The target was a virion structural protein from Iapetusvirus, possibly a single domain of it, and the binder was an antibody Fv.

Target sequence: MSEVNTLMVNPGSAWYYRPSWYATIEDHMYLFRDTTNSELVTVADIDRHRYEADFYGYLRDVHEIKQPQYWYVILRTNHMTSPQEFGADNQAIYLPKTAVVDRVMELFKTAKGIG

Starting antibody: VH: QVQLQESGPGLVKPSETLSLTCTVSGGSISNSSYYWGWIRQPPGKGLEWIGSIQSSGSTNYNPSLKSRVTISVDTSKNQFSLKMNSMTAADTAVYYCARQNMPFGPPGPGFPGGQFDYWGQGTLVTVSS VL: QSALTQPPSVSGAPGQRVAISCTGSSADVGDDMYVHWYQQLPRTAPKLLIYGNDKRPSGVPDRFSGSQSGTSASLVITGLQPEDEADYFCQSIDDSIDGAVFGTGTKVTVL

Co-folded model of the target and the binder:
């Protein structure tokens, strides 16, 4: 793992942890699930078992998605309702394109007046 | 069932460093759905959040304490720890460790919302010369 | 450091209803934020009582209920019993510090 510098990156803001953000994610789910806005990636057999019931750990470690505000978006894009649902049956997942997620995040930040 | 247990000295001299360890059993500290928190309570007073850590090493600290607090995790021992420098009498309190559900989705059965659902018994730390 | 404001104490006779308020001091805590409640019996660790404004963990009696309106959250105990005599704390996430914030605490006395 890369050293101290990557661990010092702020993983996100708690302002994403509120009812209005979750509602925003659900309202835009059609964008994230559109196949032109997401990429299908294969989940290696070892990762399906290593990260069983720990989907957010899988995203953090394997895909280096270290900002937690992205995790719920990806979870729901893949029709899961809990990170504990991830396991042996997940041979592939959809990753919404970063640009699409970032645009929804910027629209939310602007609507809330948060910088 | 997840259980948490604090361990460490009950007496610390002024200006010295407090070091506490929380041992987690019945569950894995490595699960990314949780933060692991330290909360303290001076005798007869309310609860003060000190900080929380995720198994990745990502931390959040109470700004009023941040300059003298370090929280760390040891996934191989299923433990997380608190170090607090420059202890004074005002730091005398019961110190709790607790599991914090990450607020990564709407709260509901089986989905976390930022609450502390399992707590240790607490350990009294007295700062006295 | 922000704290959620609670009344210092409330009291009621057995069988009565008591309510505890939780109000933010410096942010929109209680509005567009989830509020959790803890019961702390004497000389014990806090125990999660209500989460996500109004949800009860398994084993918590339905005489405990929570709600949120405007910038304030409320815990209500109906059918007050002697064993409900305890300290009660609300808690939320304060986005200005990316961290947890606890209420000032309320002592419930059963008369």
């Amino acid at each position: 793992m890369s050293e101290v510098n990557t661990l010092m990156v702020n993983p996100g803001s708690a302002w994403y942890y509120r009812p209005s953000w979750y509602a925003t994610i659900e309202d835009h789910m059609y964008l994230f699930r559109d196949t032109t806005n997401s990429e299908l990636v294969t989940v290696a057999d070892i990762d399906r078992h290593r990260y069983e019931a720990d989907f957010y750990g899988y995203l953090r470690d394997v895909h280096e998605i270290k900002q937690p505000q992205y995790w719920y978006v990806i979870l729901r894009t893949n029709h899961m309702t809990s990170p504990q649902e991830f396991g042996a049956d997940n041979q592939a997942i959809y990753l919404p394109k970063t640009a699409v997620v970032d645009r929804v995040m910027e629209l939310f930040k602007t609507a809330k007046g948060i910088g | 069932q997840v259980q948490l247990q604090e361990s460490g000295p009950g007496l610390v001299k002024p200006s010295e460093t407090l070091s506490l360890t929380c041992t987690v059993s019945g569950g894995s500290i490595s699960n990314s759905s949780y933060y692991w928190g330290w909360i303290r309570q001076p005798p007869g007073k309310g609860l003060e959040w000190i900080g929380s850590i995720q198994s990745s090493g990502s931390t959040n600290y109470n700004p009023s304490l941040k300059s003298r607090v370090t929280i760390s995790v040891d996934t191989s021992k299923n433990q997380f720890s608190l170090k607090m420098n420059s202890m004074t009498a005002a730091d005398t309190a019961v110190y709790y460790c607790a599991r914090q559900n990450m607020p990564f989705g709407p709260p509901g059965p089986g989905f976390p919302g930022g609450q502390f659902d399992y707590w240790g018994q607490g350990t009294l730390v007295t700062v006295s010369s | 450091q922000s704290a959620l404001t609670q009344p210092p104490s409330v009291s009621g006779a057995p069988g009565q209803r008591v309510a505890i308020s939780c109000t933010g001091s410096s942010a929109d805590v209680g509005d567009d934020m989830y509020v959790h409640w803890y019961q702390q019996l004497p000389r014990t660790a806090p125990k999660l009582l209500i989460y996500g404004n109004d949800k009860r963990p398994s084993g918590v009696p339905d005489r405990f209920s929570g709600s949120q309106s405007g910038t304030s959250a409320s815990l209500v105990i109906t059918g007050l019993q002697p064993e409900d005599e305890a300290d009660y704390f609300c808690q939320s996430i304060d986005d200005s510090i990316d961290g947890a914030v606890f209420g000032t605490g309320t002592k419930v006395t059963v008369l």

The site was mostly helical, mixing aromatic residues such as Tyr22 and Tyr56 with charged ones such as Arg18, Asp54 and Arg60. Numbering runs sequentially along each chain, not by an antibody scheme.

All structures and outcomes here were computed, and none was tested experimentally. Each design was compared with the parent sequence, meaning the best design up to that point.

## Design 1: light-chain D32Y

Light-chain D32Y was computed to be strongly unfavorable. In CDR-L1, Asp32 had formed salt bridges with the target's Arg18 and Lys112 and hydrogen bonded to Ser20. Tyrosine is bulkier and carries no charge to pair with those basic residues, which probably explains why the complex could no longer be placed reliably.

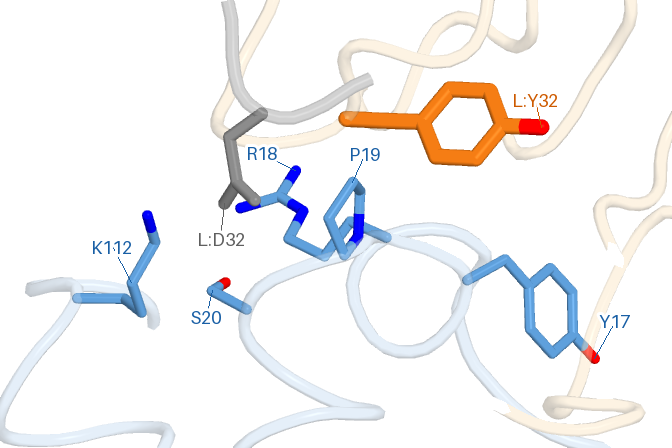
Light-chain D32Y overlaid on the parent's pose near target Arg18, Ser20 and Lys112, with the old side chain gray, the new one orange and target residues blue. Dashes in these pictures mark polar contacts in a single prediction; a bond that most other predictions lack is treated as absent in the text.

## Design 2: light-chain Y34R

With light-chain Y34R, the modelled interaction got much weaker. Tyr34, also in CDR-L1, had rested against the target's Arg18, Pro19 and Tyr22, while the arginine version had no dependable pose. A flat ring suits such a surface, and a flexible, charged chain was likely a poor substitute.

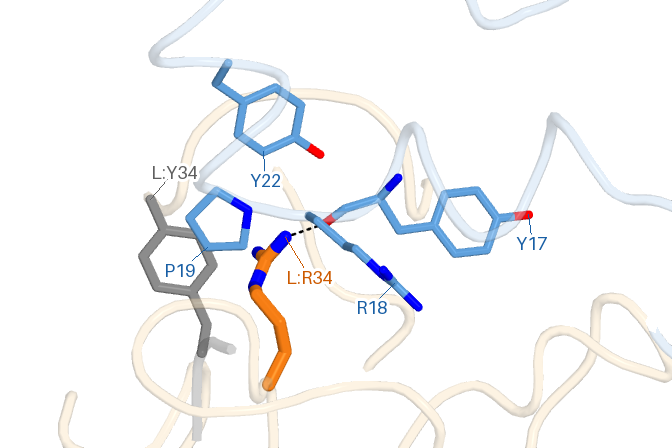
Light-chain Y34R with target Tyr17, Arg18, Pro19 and Tyr22.

## Design 3: heavy-chain S58V + light-chain Y34D

Heavy-chain S58V + light-chain Y34D underperformed badly in silico, leaving the binding mode uncertain. Heavy-chain Ser58, in CDR-H2, had made no lasting contact, whereas light-chain Tyr34 had covered the target's Arg18, Pro19 and Tyr22. Losing the ring is the likelier cause, although the edits were not tested separately.

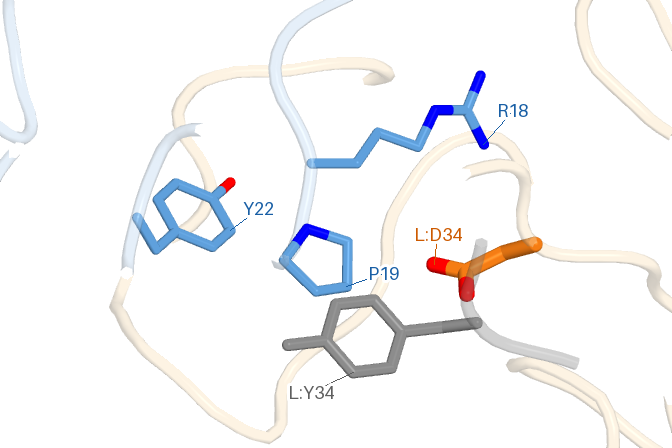
Light-chain Y34D with target Arg18, Pro19 and Tyr22.

## Design 4: heavy-chain S32R

The heavy-chain S32R design was expected to be a far weaker binder. Ser32 in CDR-H1 had touched the target's Tyr56 and hydrogen bonded to Arg60, with its backbone bonding to Asp54. No convincing pose emerged with arginine, which may have been too large for the spot and repelled by the target's Arg60.

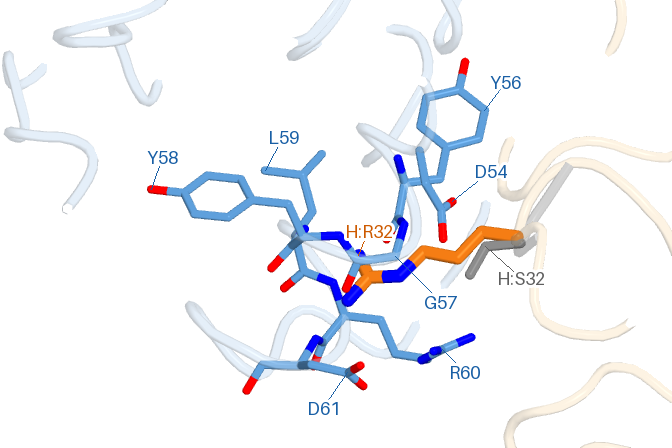
Heavy-chain S32R overlaid on the parent's pose near target Asp54, Tyr56 and Arg60.

## Design 5: heavy-chain F111R

Heavy-chain F111R performed about like the parent sequence in silico. Phe111 in CDR-H3 had nestled among the target's Tyr72, Leu75, Thr81, Ser82 and Pro83, and arginine reached only Thr81. Since that loss made little difference, the ring was apparently less important than it looked.

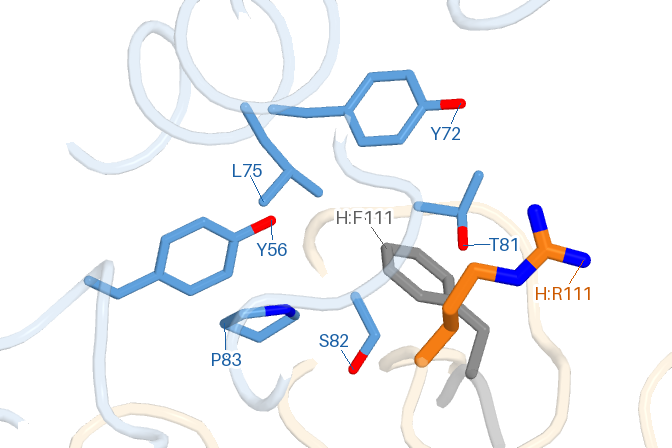
Heavy-chain F111R with target Tyr72, Leu75, Thr81, Ser82 and Pro83.

## Design 6: heavy-chain S32P

The modelled interaction weakened with heavy-chain S32P, and the pose became unreliable. Proline lacks the hydroxyl that serine could offer the target's Arg60. It also locks the backbone and removes its amide hydrogen, which may have disrupted the backbone hydrogen bond to the target's Asp54.

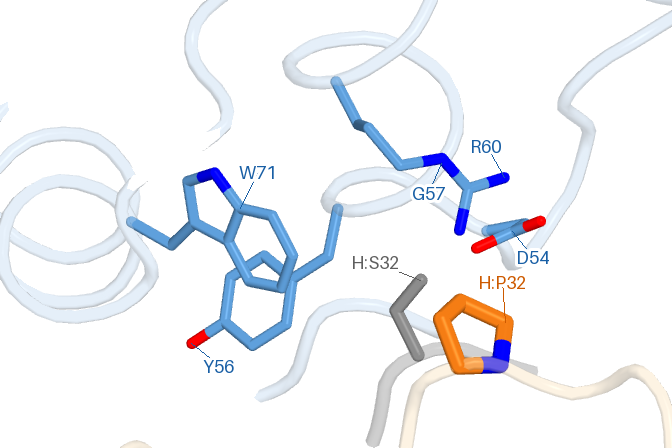
Heavy-chain S32P with target Asp54, Tyr56 and Arg60.

## Design 7: light-chain A100F

Light-chain A100F was computed to be roughly neutral. Ala100 in CDR-L3 had made no consistent contact, but phenylalanine reached the target's Tyr17, and light-chain Ile93 now touched target Ala14. Meanwhile, heavy-chain Ser32 lost its hydrogen bond to target Arg60. The gains and the loss may have cancelled, and the edit was not kept.

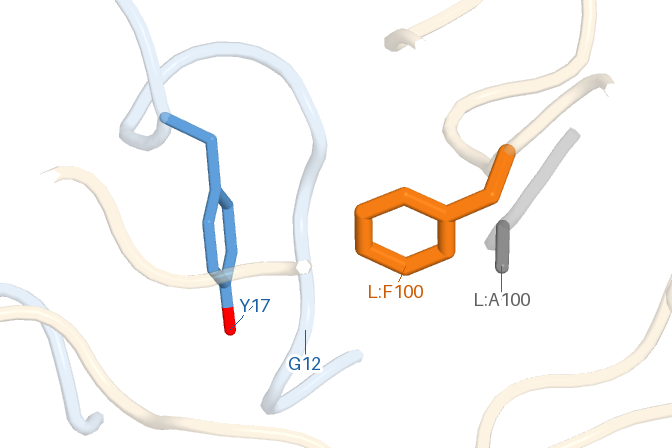
Light-chain A100F with target Gly12 and Tyr17.

## Design 8: heavy-chain F111M

Heavy-chain F111M left the modelled interaction about as strong as before. Methionine held none of the ring's contacts, and the antibody shifted on the target. Heavy-chain Pro103 left the target's Tyr17, and heavy-chain Phe104 left its Pro68 and Trp71. The contacts do not explain why this cost so little, but they suggest that CDR-H3 could sit in more than one way. The parent sequence was still the starting antibody.

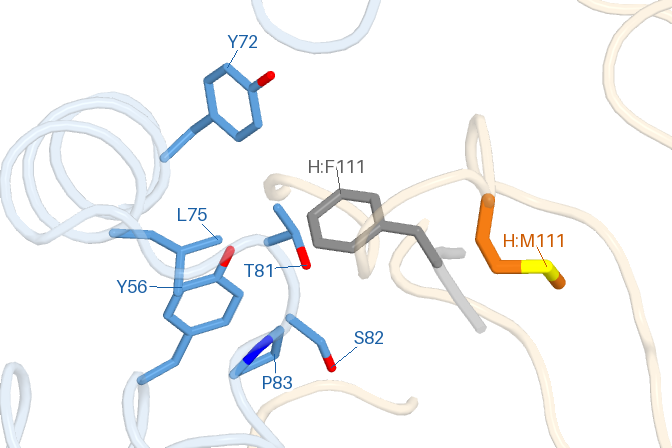
Heavy-chain F111M with target Tyr72, Leu75, Thr81, Ser82 and Pro83.

## Design 9: light-chain Y34E

Light-chain Y34E was computed to be highly unfavorable, with no trustworthy pose. Glutamate might in principle have paired with the target's Arg18, but it could not offer tyrosine's broad face to Pro19 and Tyr22. Both positive and negative replacements had now fared poorly, pointing to a need for the ring's packing.

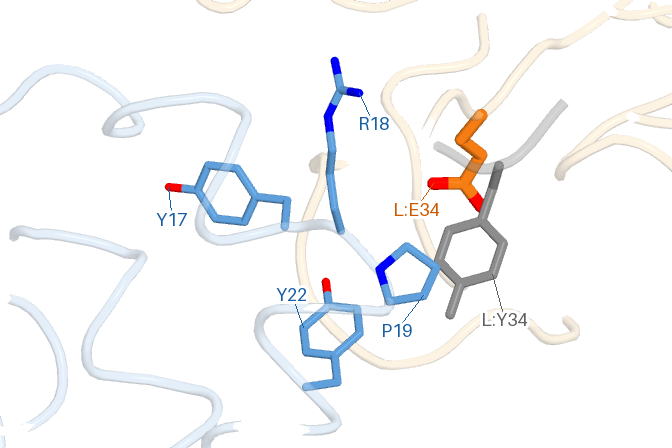
Light-chain Y34E with target Tyr17, Arg18, Pro19 and Tyr22.

## Design 10: heavy-chain S32G

Heavy-chain S32G outperformed the parent sequence in silico and was carried forward. Glycine kept the backbone hydrogen bond to the target's Asp54 but gave up serine's contacts with Tyr56 and Arg60. Its neighbors stepped in: the backbone of heavy-chain Ser30 bonded to target Arg60, and heavy-chain Asn31 settled against target Asp54. Elsewhere, heavy-chain Phe104 lost touch with target Trp71.

A small, flexible residue probably let CDR-H1 fit more snugly, which would also account for the poor results with bulky arginine and rigid proline.

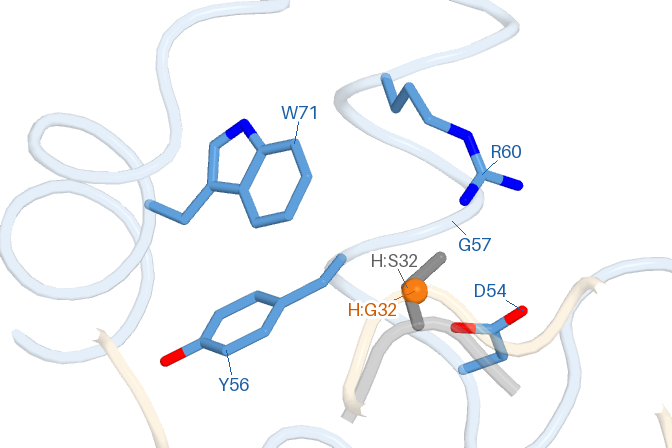
Heavy-chain S32G with target Asp54, Tyr56 and Arg60.

## Design 11: heavy-chain P103G

Adding heavy-chain P103G made the modelled interaction stronger, and this design became the parent sequence. Pro103 in CDR-H3 had leaned on the target's Tyr17, while glycine only grazed Tyr22. Direct contacts therefore do not explain the gain. Removing proline's constraint may have freed the loop to take a better shape.

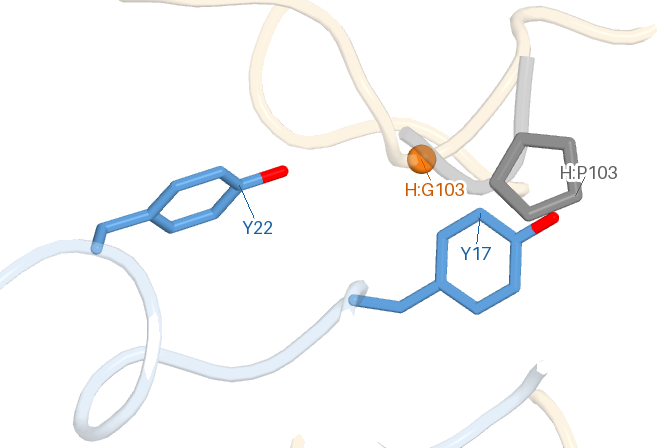
Heavy-chain P103G with target Tyr17 and Tyr22.

## Design 12: heavy-chain G103R

Heavy-chain G103R was expected to give a weaker binder. Where glycine had only brushed the target's Tyr22, arginine hydrogen bonded to Ser82 and lay against Pro83, and heavy-chain Pro106 gained contact with target Tyr22. These additions did not pay off. As with proline, the likely drawback was a backbone with less freedom than glycine allows.

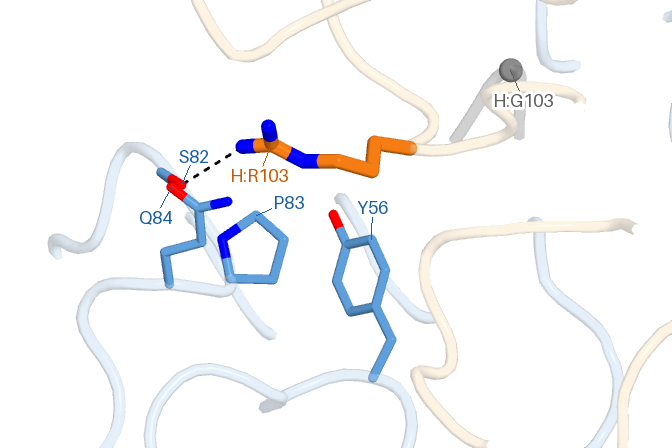
Heavy-chain G103R with target Tyr56, Ser82 and Pro83, the earlier binder overlaid on the new pose.

## Design 13: heavy-chain P109N + G110P

Heavy-chain P109N + G110P was computed to be favorable, and both edits were carried forward. Together they moved a proline one step along CDR-H3. Neither original residue had held a contact, nor did Asn109, but Pro110 met the target's Tyr22, and proline rings stack well on aromatic ones.

Further away, heavy-chain Gln54 hydrogen bonded to target Arg60. The target's Tyr56 gained packing from heavy-chain Met102 and a hydrogen bond from the backbone of heavy-chain Gly103. This suggests a better-seated loop, though neither edit can be credited alone.

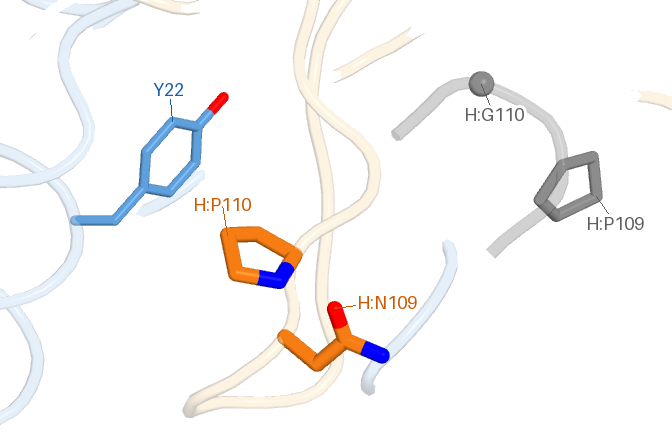
Heavy-chain P109N + G110P with target Tyr22, the earlier binder overlaid on the new pose.

## Design 14: light-chain Y34E

On the updated parent sequence, light-chain Y34E again underperformed severely in silico. Tyr34 by now spanned the target's Tyr17, Arg18, Pro19 and Tyr22, and glutamate left the complex without a reliable pose. The heavy-chain changes had evidently not made this ring dispensable.

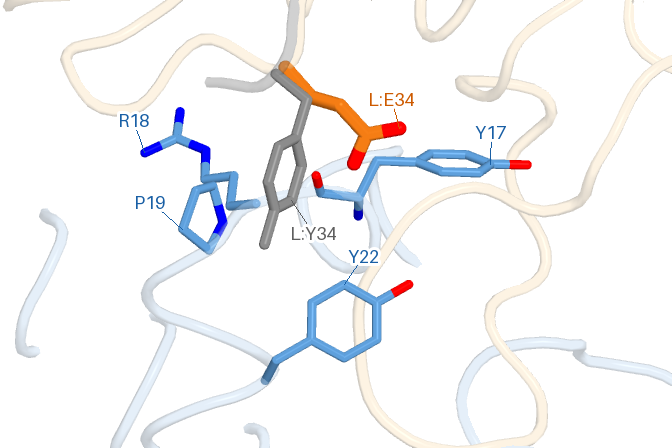
Light-chain Y34E overlaid on the parent's pose near target Tyr17, Arg18, Pro19 and Tyr22.

## Design 15: heavy-chain N31G

The heavy-chain N31G design was expected to bind about as well as the parent sequence and was not adopted. Asn31 in CDR-H1 had rested on the target's Asp54, while glycine made only glancing contact with Asp54 and Arg60. The asparagine side chain seemed to contribute little, and extra flexibility here brought no evident benefit.

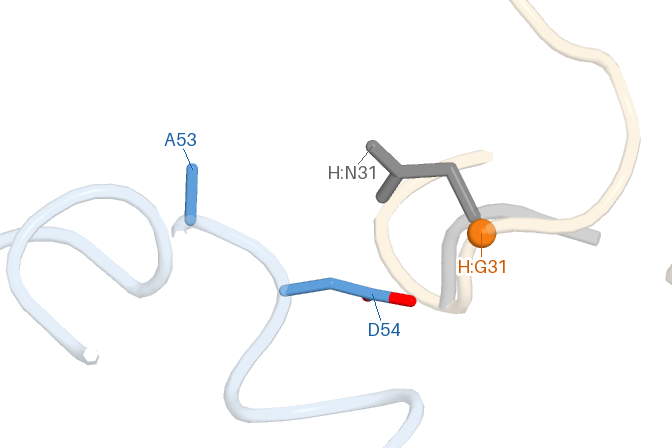
Heavy-chain N31G with target Ala53 and Asp54.

## Design 16: heavy-chain G32S + light-chain D95E

Heavy-chain G32S + light-chain D95E was computed to be unfavorable. The restored serine regained the target's Tyr56 and Arg60, but heavy-chain Ser30 lost its backbone bond to Arg60. In CDR-L3, glutamate kept aspartate's salt bridge to target Arg18 and also touched Ala14. Undoing the helpful glycine edit is the more plausible cause, although a cost from the longer acid cannot be excluded.

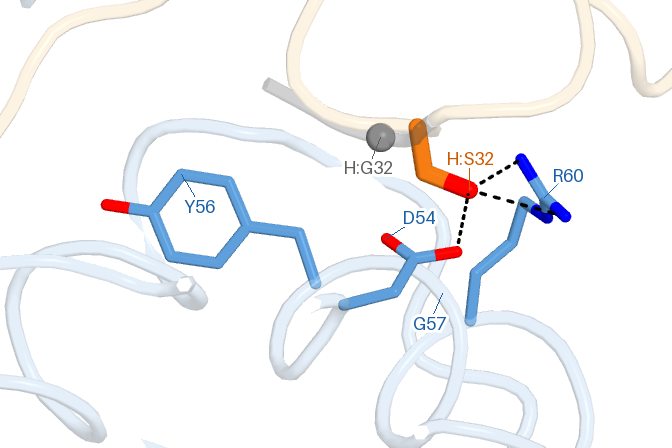
Heavy-chain G32S with target Asp54, Tyr56 and Arg60.

## Design 17: heavy-chain F104H

With heavy-chain F104H, the modelled interaction was essentially unchanged, and the edit was not kept. Phe104 had originally contacted the target's Tyr17, Tyr56, Pro68 and Trp71, but in the current parent sequence it lay against Ser82 and Pro83. Histidine kept those contacts, suggesting that a smaller, more polar ring served equally well there.

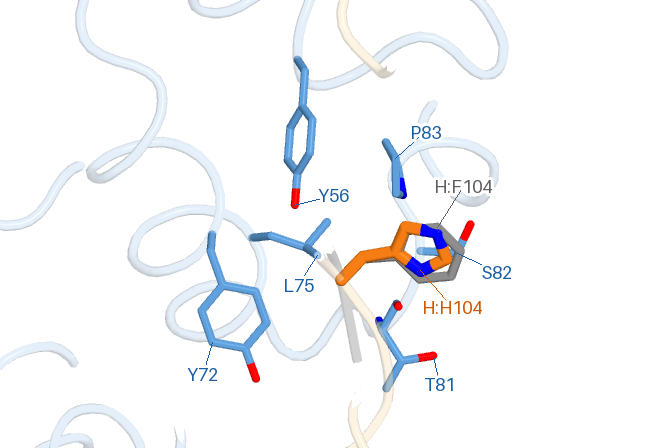
Heavy-chain F104H with target Thr81, Ser82 and Pro83.

## The resulting antibody

The best overall was design 13, which carried heavy-chain S32G + P103G + P109N + G110P and an unchanged light chain. It was expected to be a far stronger binder than the starting antibody, and its interface was predicted with confidence.

Final sequence: VH: QVQLQESGPGLVKPSETLSLTCTVSGGSISNGSYYWGWIRQPPGKGLEWIGSIQSSGSTNYNPSLKSRVTISVDTSKNQFSLKMNSMTAADTAVYYCARQNMGFGPPGNPFPGGQFDYWGQGTLVTVSS VL: QSALTQPPSVSGAPGQRVAISCTGSSADVGDDMYVHWYQQLPRTAPKLLIYGNDKRPSGVPDRFSGSQSGTSASLVITGLQPEDEADYFCQSIDDSIDGAVFGTGTKVTVL

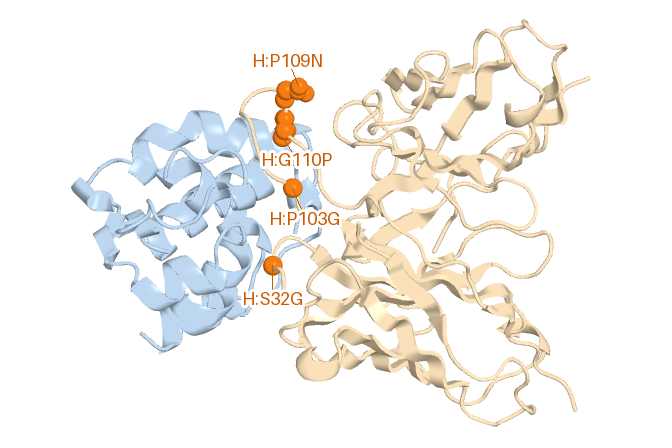
The final complex, with the target pale blue, the binder pale orange and side chains that differ from the start as orange spheres.

## What this target wants from a binder

The predictions favored keeping two light-chain anchors: an acid at position 32, facing the target's Arg18, Ser20 and Lys112, and tyrosine at position 34, covering its Tyr17, Arg18, Pro19 and Tyr22. Light-chain Asp95 also paired with target Arg18, though its importance was not tested in isolation.

In the heavy chain, they favored edits that seemed to act through loop shape. Glycine was preferred at position 32, where CDR-H1 met the target's Asp54 and Arg60, and at position 103, beside target Tyr56. The heavy-chain pair Asn109 and Pro110 was also favored, with the proline against target Tyr22. Heavy-chain positions 31, 104 and 111 tolerated the replacements tried.

The predictions argued against tyrosine at light-chain 32, charged residues at light-chain 34, and arginine or proline at heavy-chain 32 and 103. Added side-chain contacts alone were a poor guide: the modelled interface did best with its light-chain anchors intact and its heavy-chain backbone able to hydrogen bond to the target.